The binder covered two neighbouring surfaces of a bacterial acyl dehydratase: the edge of a beta strand and a largely hydrophobic patch between helices. It was a 77-residue minibinder, with its own strand paired along that edge, its fourth helix across the patch, and its second helix alongside.

The target sequence was: MSTRPAPVVRTITQAQIDAYAEASGDHNPIHVDPAFAAATPFAGTIAHGMLVLALIGEMMFRAFGERWLASGKLKVRFKAPTRPGDTVTASAELLKRDGGVTEYAVQCANAASEVVIDGRATVTDA

The starting design was: QNEEAAALGLPGAEVELLMSELPKYRKRARRKARRAKRGEPDDDAEEDKKLPPRARARIHYFIALLVLLGVDDDDDE

Computed backbone of the complex, before any changes:
């Protein structure tokens, strides 16, 4: 079985952002109010950071299942906002496998190859 | 705080998450995602504001995962 996570590709939509806002209670107008957001430097709504980060979580869960839930660790940095309509790819590159711990460089990048999140993910054998 | 800025998706913010800490938030997160999918009110919203920012971030991460995946709320993972 491959231990290399397959990339996850998703288009982030305003409907997903609105659904996340309702579920999380995070209704900051930068995410959900187009008129408000248009007047900001972002010139439109942006996705919650945690919603975009979930693509990396999805990728790691698909690859490792319960091992990811039991032992997974993410440490990431946000580099750029994600806008409705952006197609985002989560990907992983193996860095090190040592002492029962496997470490990946992980990122989310948009269709323009702009990195929106980068960092590290680890998973342990048990 | 970095965790709060990361929730907003601001450039430069950093987040650290340990998946092993999520089980205590799993049922709450699934309930929230199910209600969001149905357009129902979030009964936990006021209580969630009392959580430390780190705990709220973990709940929100798991909610985002469920919403993004479109996971059926009948099953545990």
């Amino acid at each position: 079985m491959s231990t290399r996570p397959a990339p996850v590709v998703r288009t982030i939509t305003q409907a997903q952002i609105d659904a996340y806002a309702e579920a999380s209670g995070d209704h900051n107008p930068i995410h959900v109010d187009p008129a408000f957001a248009a007047a900001t430097p972002f010139a439109g709504t942006i996705a919650h950071g945690m919603l975009v980060l979930a693509l990396i979580g999805e990728m790691m869960f698909r690859a490792f299942g319960e091992r990811w839930l039991a032992s997974g660790k993410l440490k990431v940095r946000f580099k750029a906002p994600t806008r409705p309509g952006d197609t985002v790819t989560a990907s992983a590159e193996l860095l090190k496998r040592d002492g029962g711990v496997t470490e990946y460089a992980v990122q989310c990048a948009n269709a323009a190859s702009e990195v929106v999140i980068d960092g590290r993910a680890t998973v342990t054998d048990a | 705080q970095n965790e709060e800025a990361a929730a907003l998706g601001l450039p430069g913010a950093e987040v650290e998450l340990l998946m092993s800490e999520l089980p205590k938030y799993r049922k709450r997160a699934r309930r929230k995602a199910r209600r969001a999918k149905r357009g129902e009110p979030d009964d936990d919203a006021e209580e969630d504001k009392k959580l430390p920012p780190r705990a709220r971030a973990r709940i929100h991460y798991f909610i985002a995962l469920l919403v993004l995946l479109g996971v059926d709320d009948d099953d545990d993972e």

All the structures and binding outcomes here were computed, and none was measured. Each candidate was made from the working design, the best one so far, and compared with it.

The first candidate, A13K, left predicted binding about where it was. This position in the binder's strand hydrogen-bonded to target F78 through the backbone, which lysine could do just as alanine had. The change was not kept.

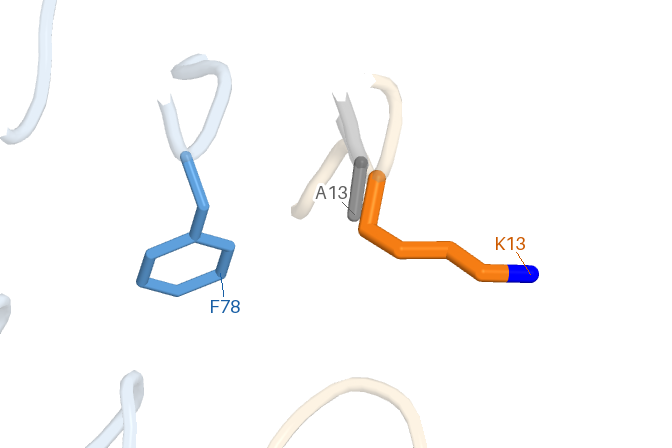
A13K is shown beside target F78, with the old side chain gray, the new one orange and the target blue. In every panel, a dashed line is a polar contact in that particular model; the text goes by what most predictions agree on, which may be fewer bonds.

V15Y/A64M/L65K ranked far lower. Strand residue V15 had rested against target M50, L53 and F78, while in the fourth helix A64 met target Y20 and L51, and L65 met target A54 and E58. The candidate could not be placed reliably. Crowding by the larger side chains was plausible, but no single change could be blamed.

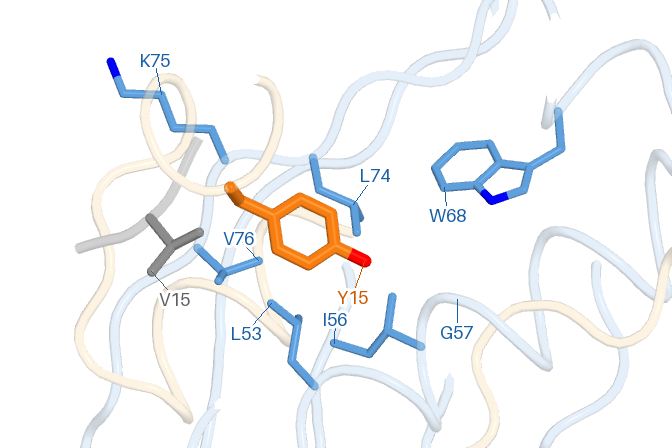
V15Y is overlaid on the working design's pose, near target L53, L74 and V76.

Y61R/L68K/L69M was predicted to impair binding severely. All three sat in the fourth helix, where Y61 had touched target L53 and L74, and L68 had reached target L51, A54 and L55. Positive charges probably suited those oily surroundings poorly, though no dependable pose emerged to check this.

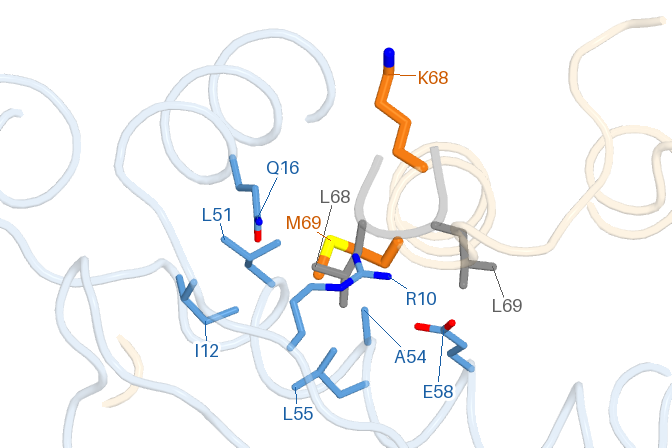
L68K and L69M appear with target R10, L51, L55 and E58.

With A13S/V15K/K32L, the modelled interaction got much weaker, and the binder's placement was again uncertain. K32, in the second helix, had only grazed target A23, and A13 had bonded through its backbone. That made lysine in the hydrophobic site of V15 the likeliest suspect.

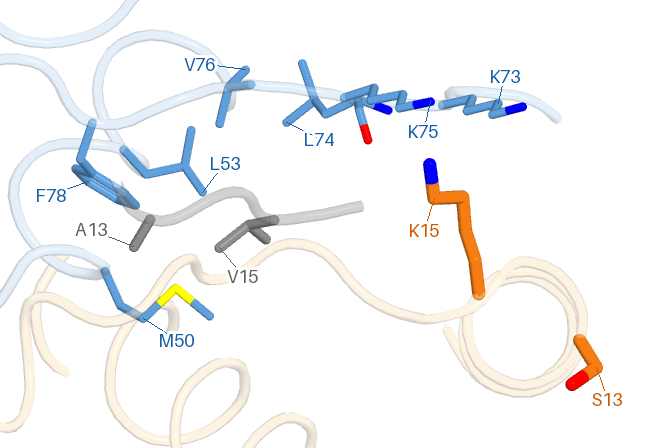
V15K and A13S are overlaid on the working design's pose, near target M50, L53 and F78.

L18D made no appreciable difference to the ranking. At the end of the binder's strand, aspartate lay against target K73 as leucine had, without forming a salt bridge. Binder E16 gained one with target K75, but the starting design stayed in place.

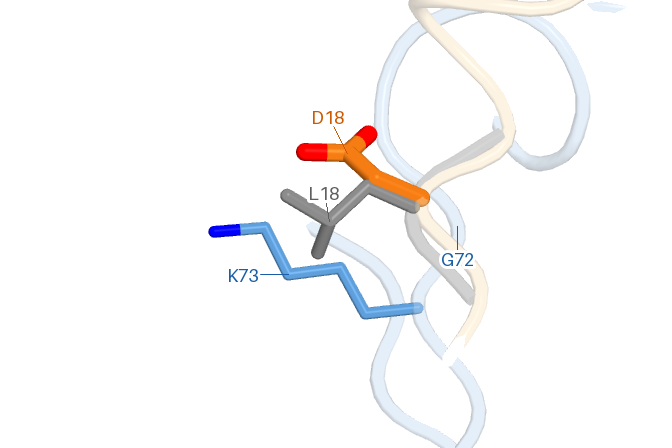
L18D is drawn next to target G72 and K73.

A33Y/A36M/Y61F was predicted to improve binding greatly. In the second helix, M36 added target A19 to the E22 and A23 that alanine had reached, while Y33 still only brushed target A23. Without its hydroxyl, residue 61 shifted from target L53 and L74 to M50, L53 and A54. Better hydrophobic packing at either 36 or 61 could have explained the gain. All three changes entered the working design.

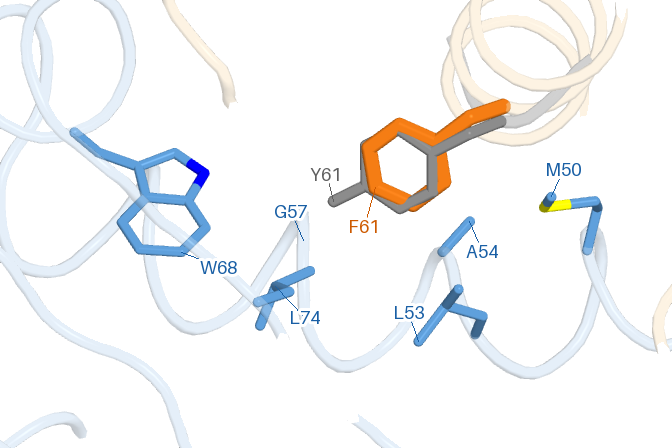
Y61F is shown among target M50, L53, A54 and L74.

M36A/D44E/A64G ranked about level and was set aside. Alanine at 36 gave up target A19, glycine at 64 kept only faint contact with target Y20 and L51, and residue 44, in the third helix, had no consistent partner. New contacts from binder L17 and H60 may have compensated.

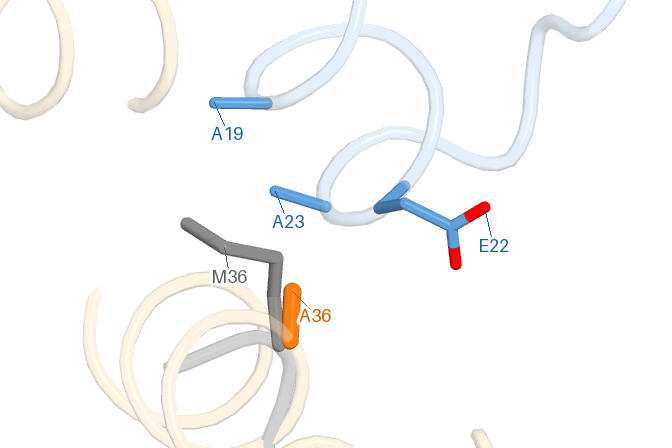
M36A appears opposite target A19, E22 and A23.

M36S, on its own, was predicted to destabilize the complex. Serine kept target E22 and A23 but lost A19. Alanine had lost the same contact without penalty, so either its companion changes had helped or this site preferred a nonpolar side chain.

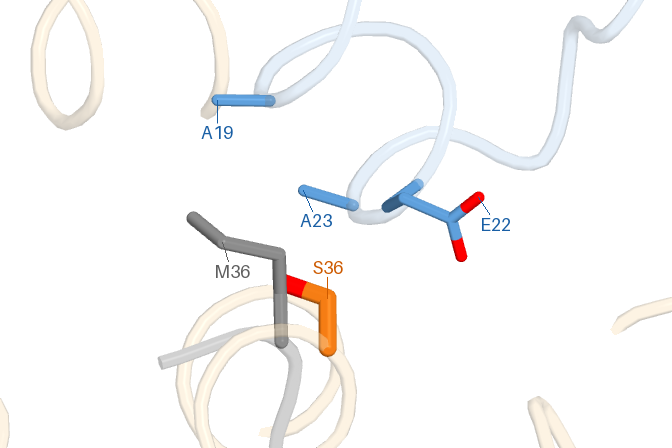
M36S is drawn with target A19, E22 and A23.

The modelled interaction weakened with A64E/V67P/L69R. Glutamate brought a charge to the hydrophobic patch and lost target M50 and L51. Proline, which tends to disrupt helices, gave up valine's contacts with target Q16, A19, Y20 and L51. Arginine formed a salt bridge with target E66, apparently too little to offset the losses.

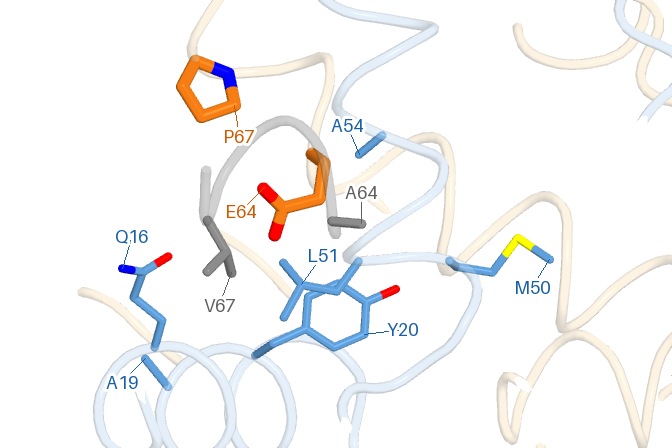
A64E and V67P are shown against target Q16, A19, Y20 and L51.

L69F was predicted to stabilize the complex. Leucine, far along the fourth helix, had leaned only on target E58, whereas phenylalanine also reached target V8, R10, A54 and L55. The broad ring seemed to fill space that leucine had left open, and it was carried forward.

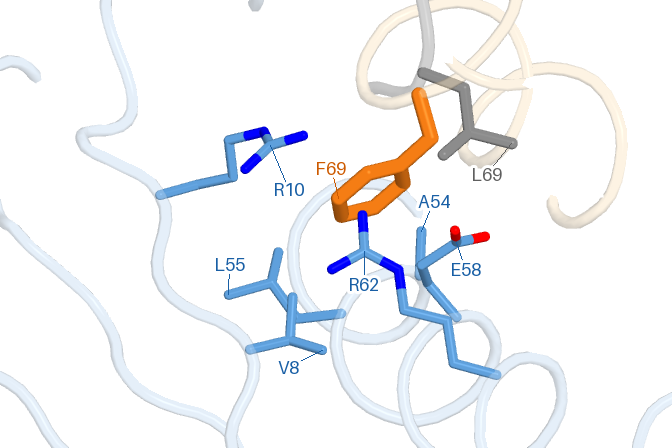
L69F appears among target V8, R10, A54, L55 and E58.

A7G/L8T/V15A neither improved nor impaired predicted binding noticeably, and was not adopted. In the first helix, G7 retained a backbone hydrogen bond to target G49, and T8 added another. A15 lost its packing against target M50, L53 and F78 but stayed paired with V76, suggesting that a small side chain could suffice there, at least in this combination.

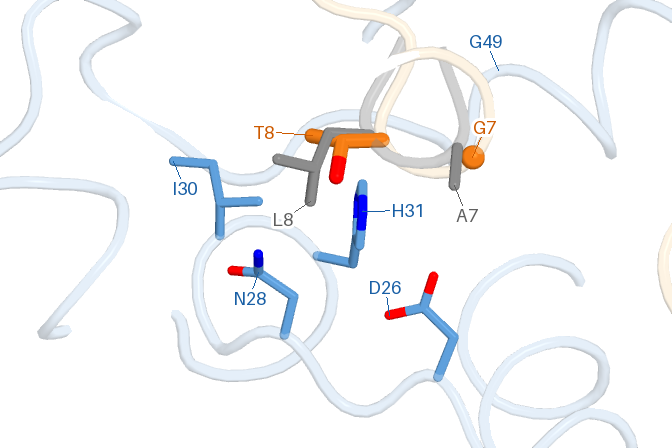
L8T and A7G are drawn near target N28, H31 and G49.

P11I left the ranking essentially unchanged. In the loop before the binder's strand, isoleucine extended proline's contact with target K79 to A80 and P81. However, nearby binder residues lost their hold on target G49, N28 and F42, perhaps an even trade. The working design kept its proline.

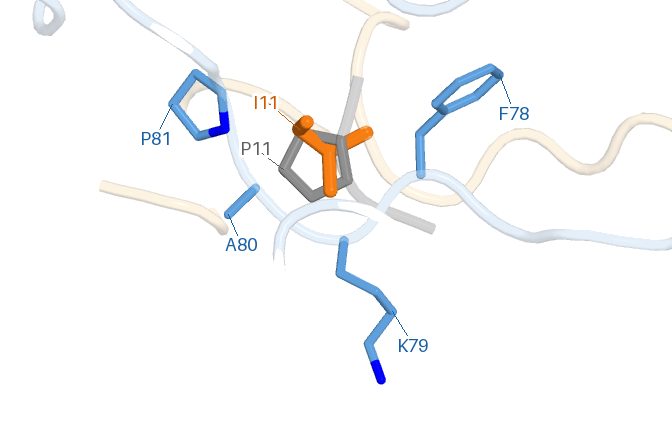
P11I is shown beside target K79, A80 and P81.

P11I/L18D/S20A/F62Q ranked higher and became the working design. This time I11 met target F42, A80 and P81, and D18 formed a salt bridge with target K73, while binder E16 formed one with target K75. Residue 20 still only skimmed target L69 and A70, and residue 62 had no lasting contact. Since neither P11I nor L18D had helped alone, the gain may have needed the combination, or come from effects the contacts did not show.

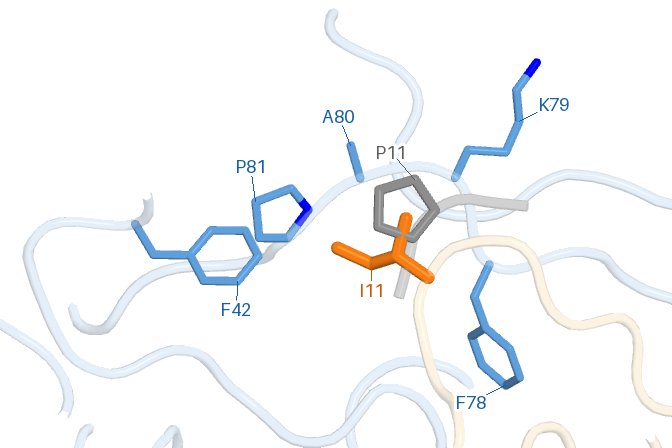
P11I appears with target F42, K79, A80 and P81.

L17I/A57S/A64L was predicted to destabilize the complex substantially. I17 preserved the strand's contacts with target L74, and residue 57 remained at the fringe of target M50. Leucine at 64 added target M50 and A54, but binder M36, F61 and I63 each lost a partner. Extra bulk at 64 may have wedged the fourth helix out of position, although that change was not isolated.

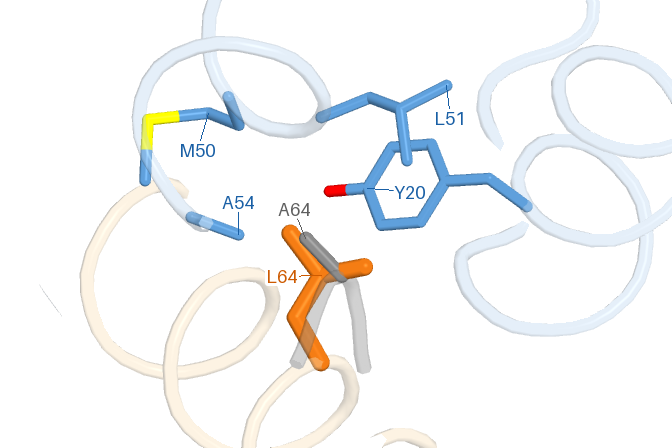
A64L is drawn among target Y20, M50, L51 and A54.

I63M made the modelled interaction weaker. Methionine held on to target A23 and S24 but lost Y20, and the backbone of binder L68 lost its hydrogen bond to target R10. The compact, branched isoleucine probably fitted beside the target's tyrosine better than a flexible chain did.

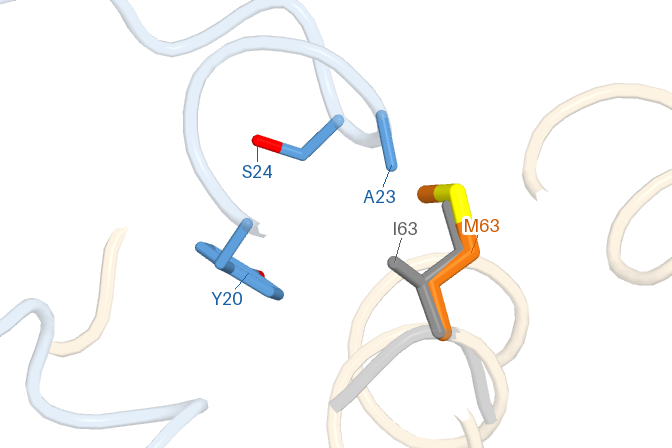
I63M is shown facing target Y20, A23 and S24.

A13V/A20M/H60F/F69M ranked lower. V13 added packing against target F78, and positions 20 and 60 kept their previous partners. M69, however, touched only target E58, as leucine once had, and the salt bridge from binder D18 to target K73 disappeared. Losing the ring at 69 was a likely contributor, given the earlier result for L69F.

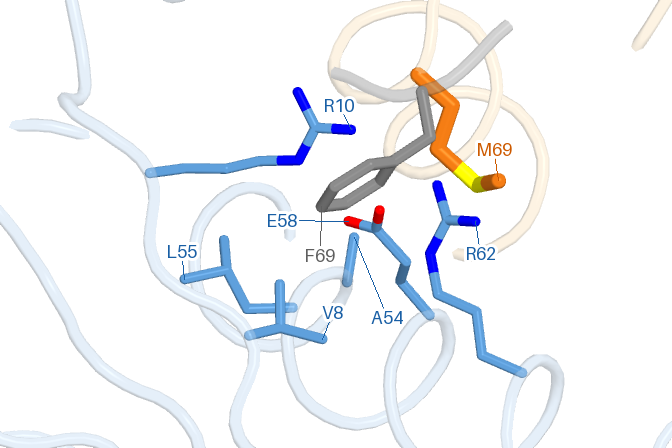
F69M appears beside target V8, R10, A54, L55 and E58.

L17Y/D18Y/D42E/I63T was predicted to impair binding sharply. Y17 stayed paired with target L74 but moved its packing to M50 and L53. Y18 could not form a salt bridge with target K73, and binder E16 lost its bridge to target K75. T63 kept isoleucine's partners with a more polar side chain, and loop residue 42 remained peripheral. Lost charge pairing, added bulk and poorer hydrophobic packing could all have contributed.

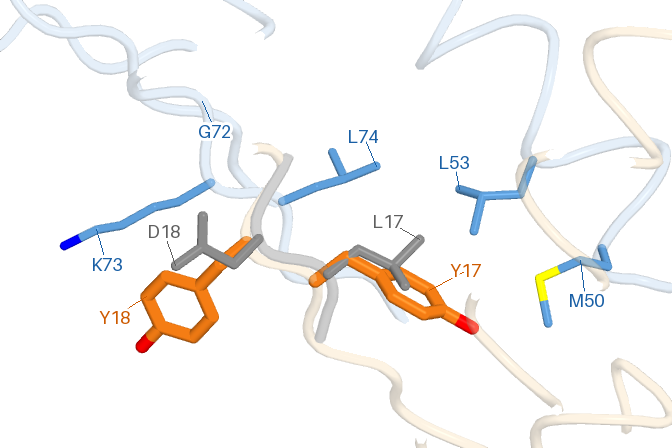
L17Y and D18Y are drawn with target M50, L53, K73 and L74.

With L65F, the modelled interaction held roughly steady. Leucine in the fourth helix had met target A54 and E58, while phenylalanine met only E58. The larger ring apparently found nothing more to cover, and the change was dropped.

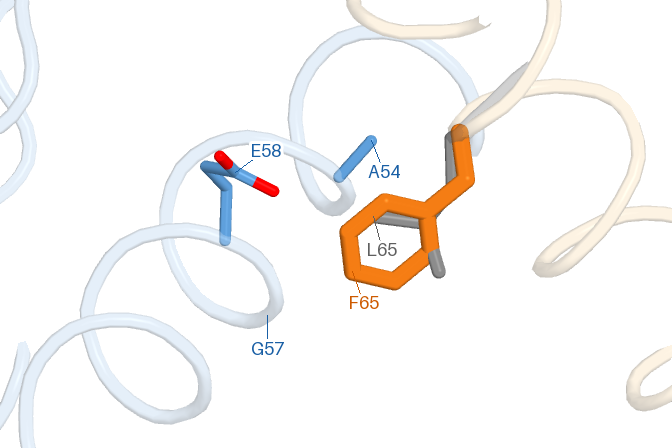
L65F is shown near target A54, G57 and E58.

The best design overall therefore carried P11I/L18D/S20A/A33Y/A36M/Y61F/F62Q/L69F. It ranked far higher than the starting design, and its interface was predicted with confidence.

Its sequence was: QNEEAAALGLIGAEVELDMAELPKYRKRARRKYRRMKRGEPDDDAEEDKKLPPRARARIHFQIALLVLFGVDDDDDE

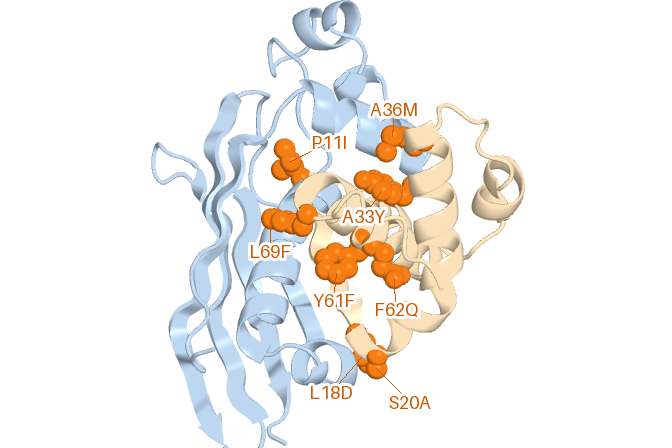
The whole final complex is shown with the target pale blue, the binder pale orange and the side chains that differ from the start as orange spheres.

So what did this target want from a binder? The predictions favored a strand, binder residues 12 to 18, paired through its backbone with target F78, V76 and L74. Acidic side chains at binder 16 and 18 complemented target K75 and K73, although L18D alone brought no gain. Hydrophobic I11 and M19 flanked that strand, the latter resting on target W68 and L69.

On the helical patch, the predictions favored a closely fitted nonpolar face. Single changes gave the clearest support for three binder residues: phenylalanine at 69, reaching target V8, R10 and L55; isoleucine at 63, against target Y20; and methionine over serine at 36, beside target A19. Binder F61, L65, V67 and L68 completed that face around a small residue at 64.

The things to avoid were less certain, because they came from combined changes. The predictions went against designs with bulk or charge at binder 15 or 64, tyrosines at 17 and 18, positive charges at 61 and 68, or a proline within the fourth helix.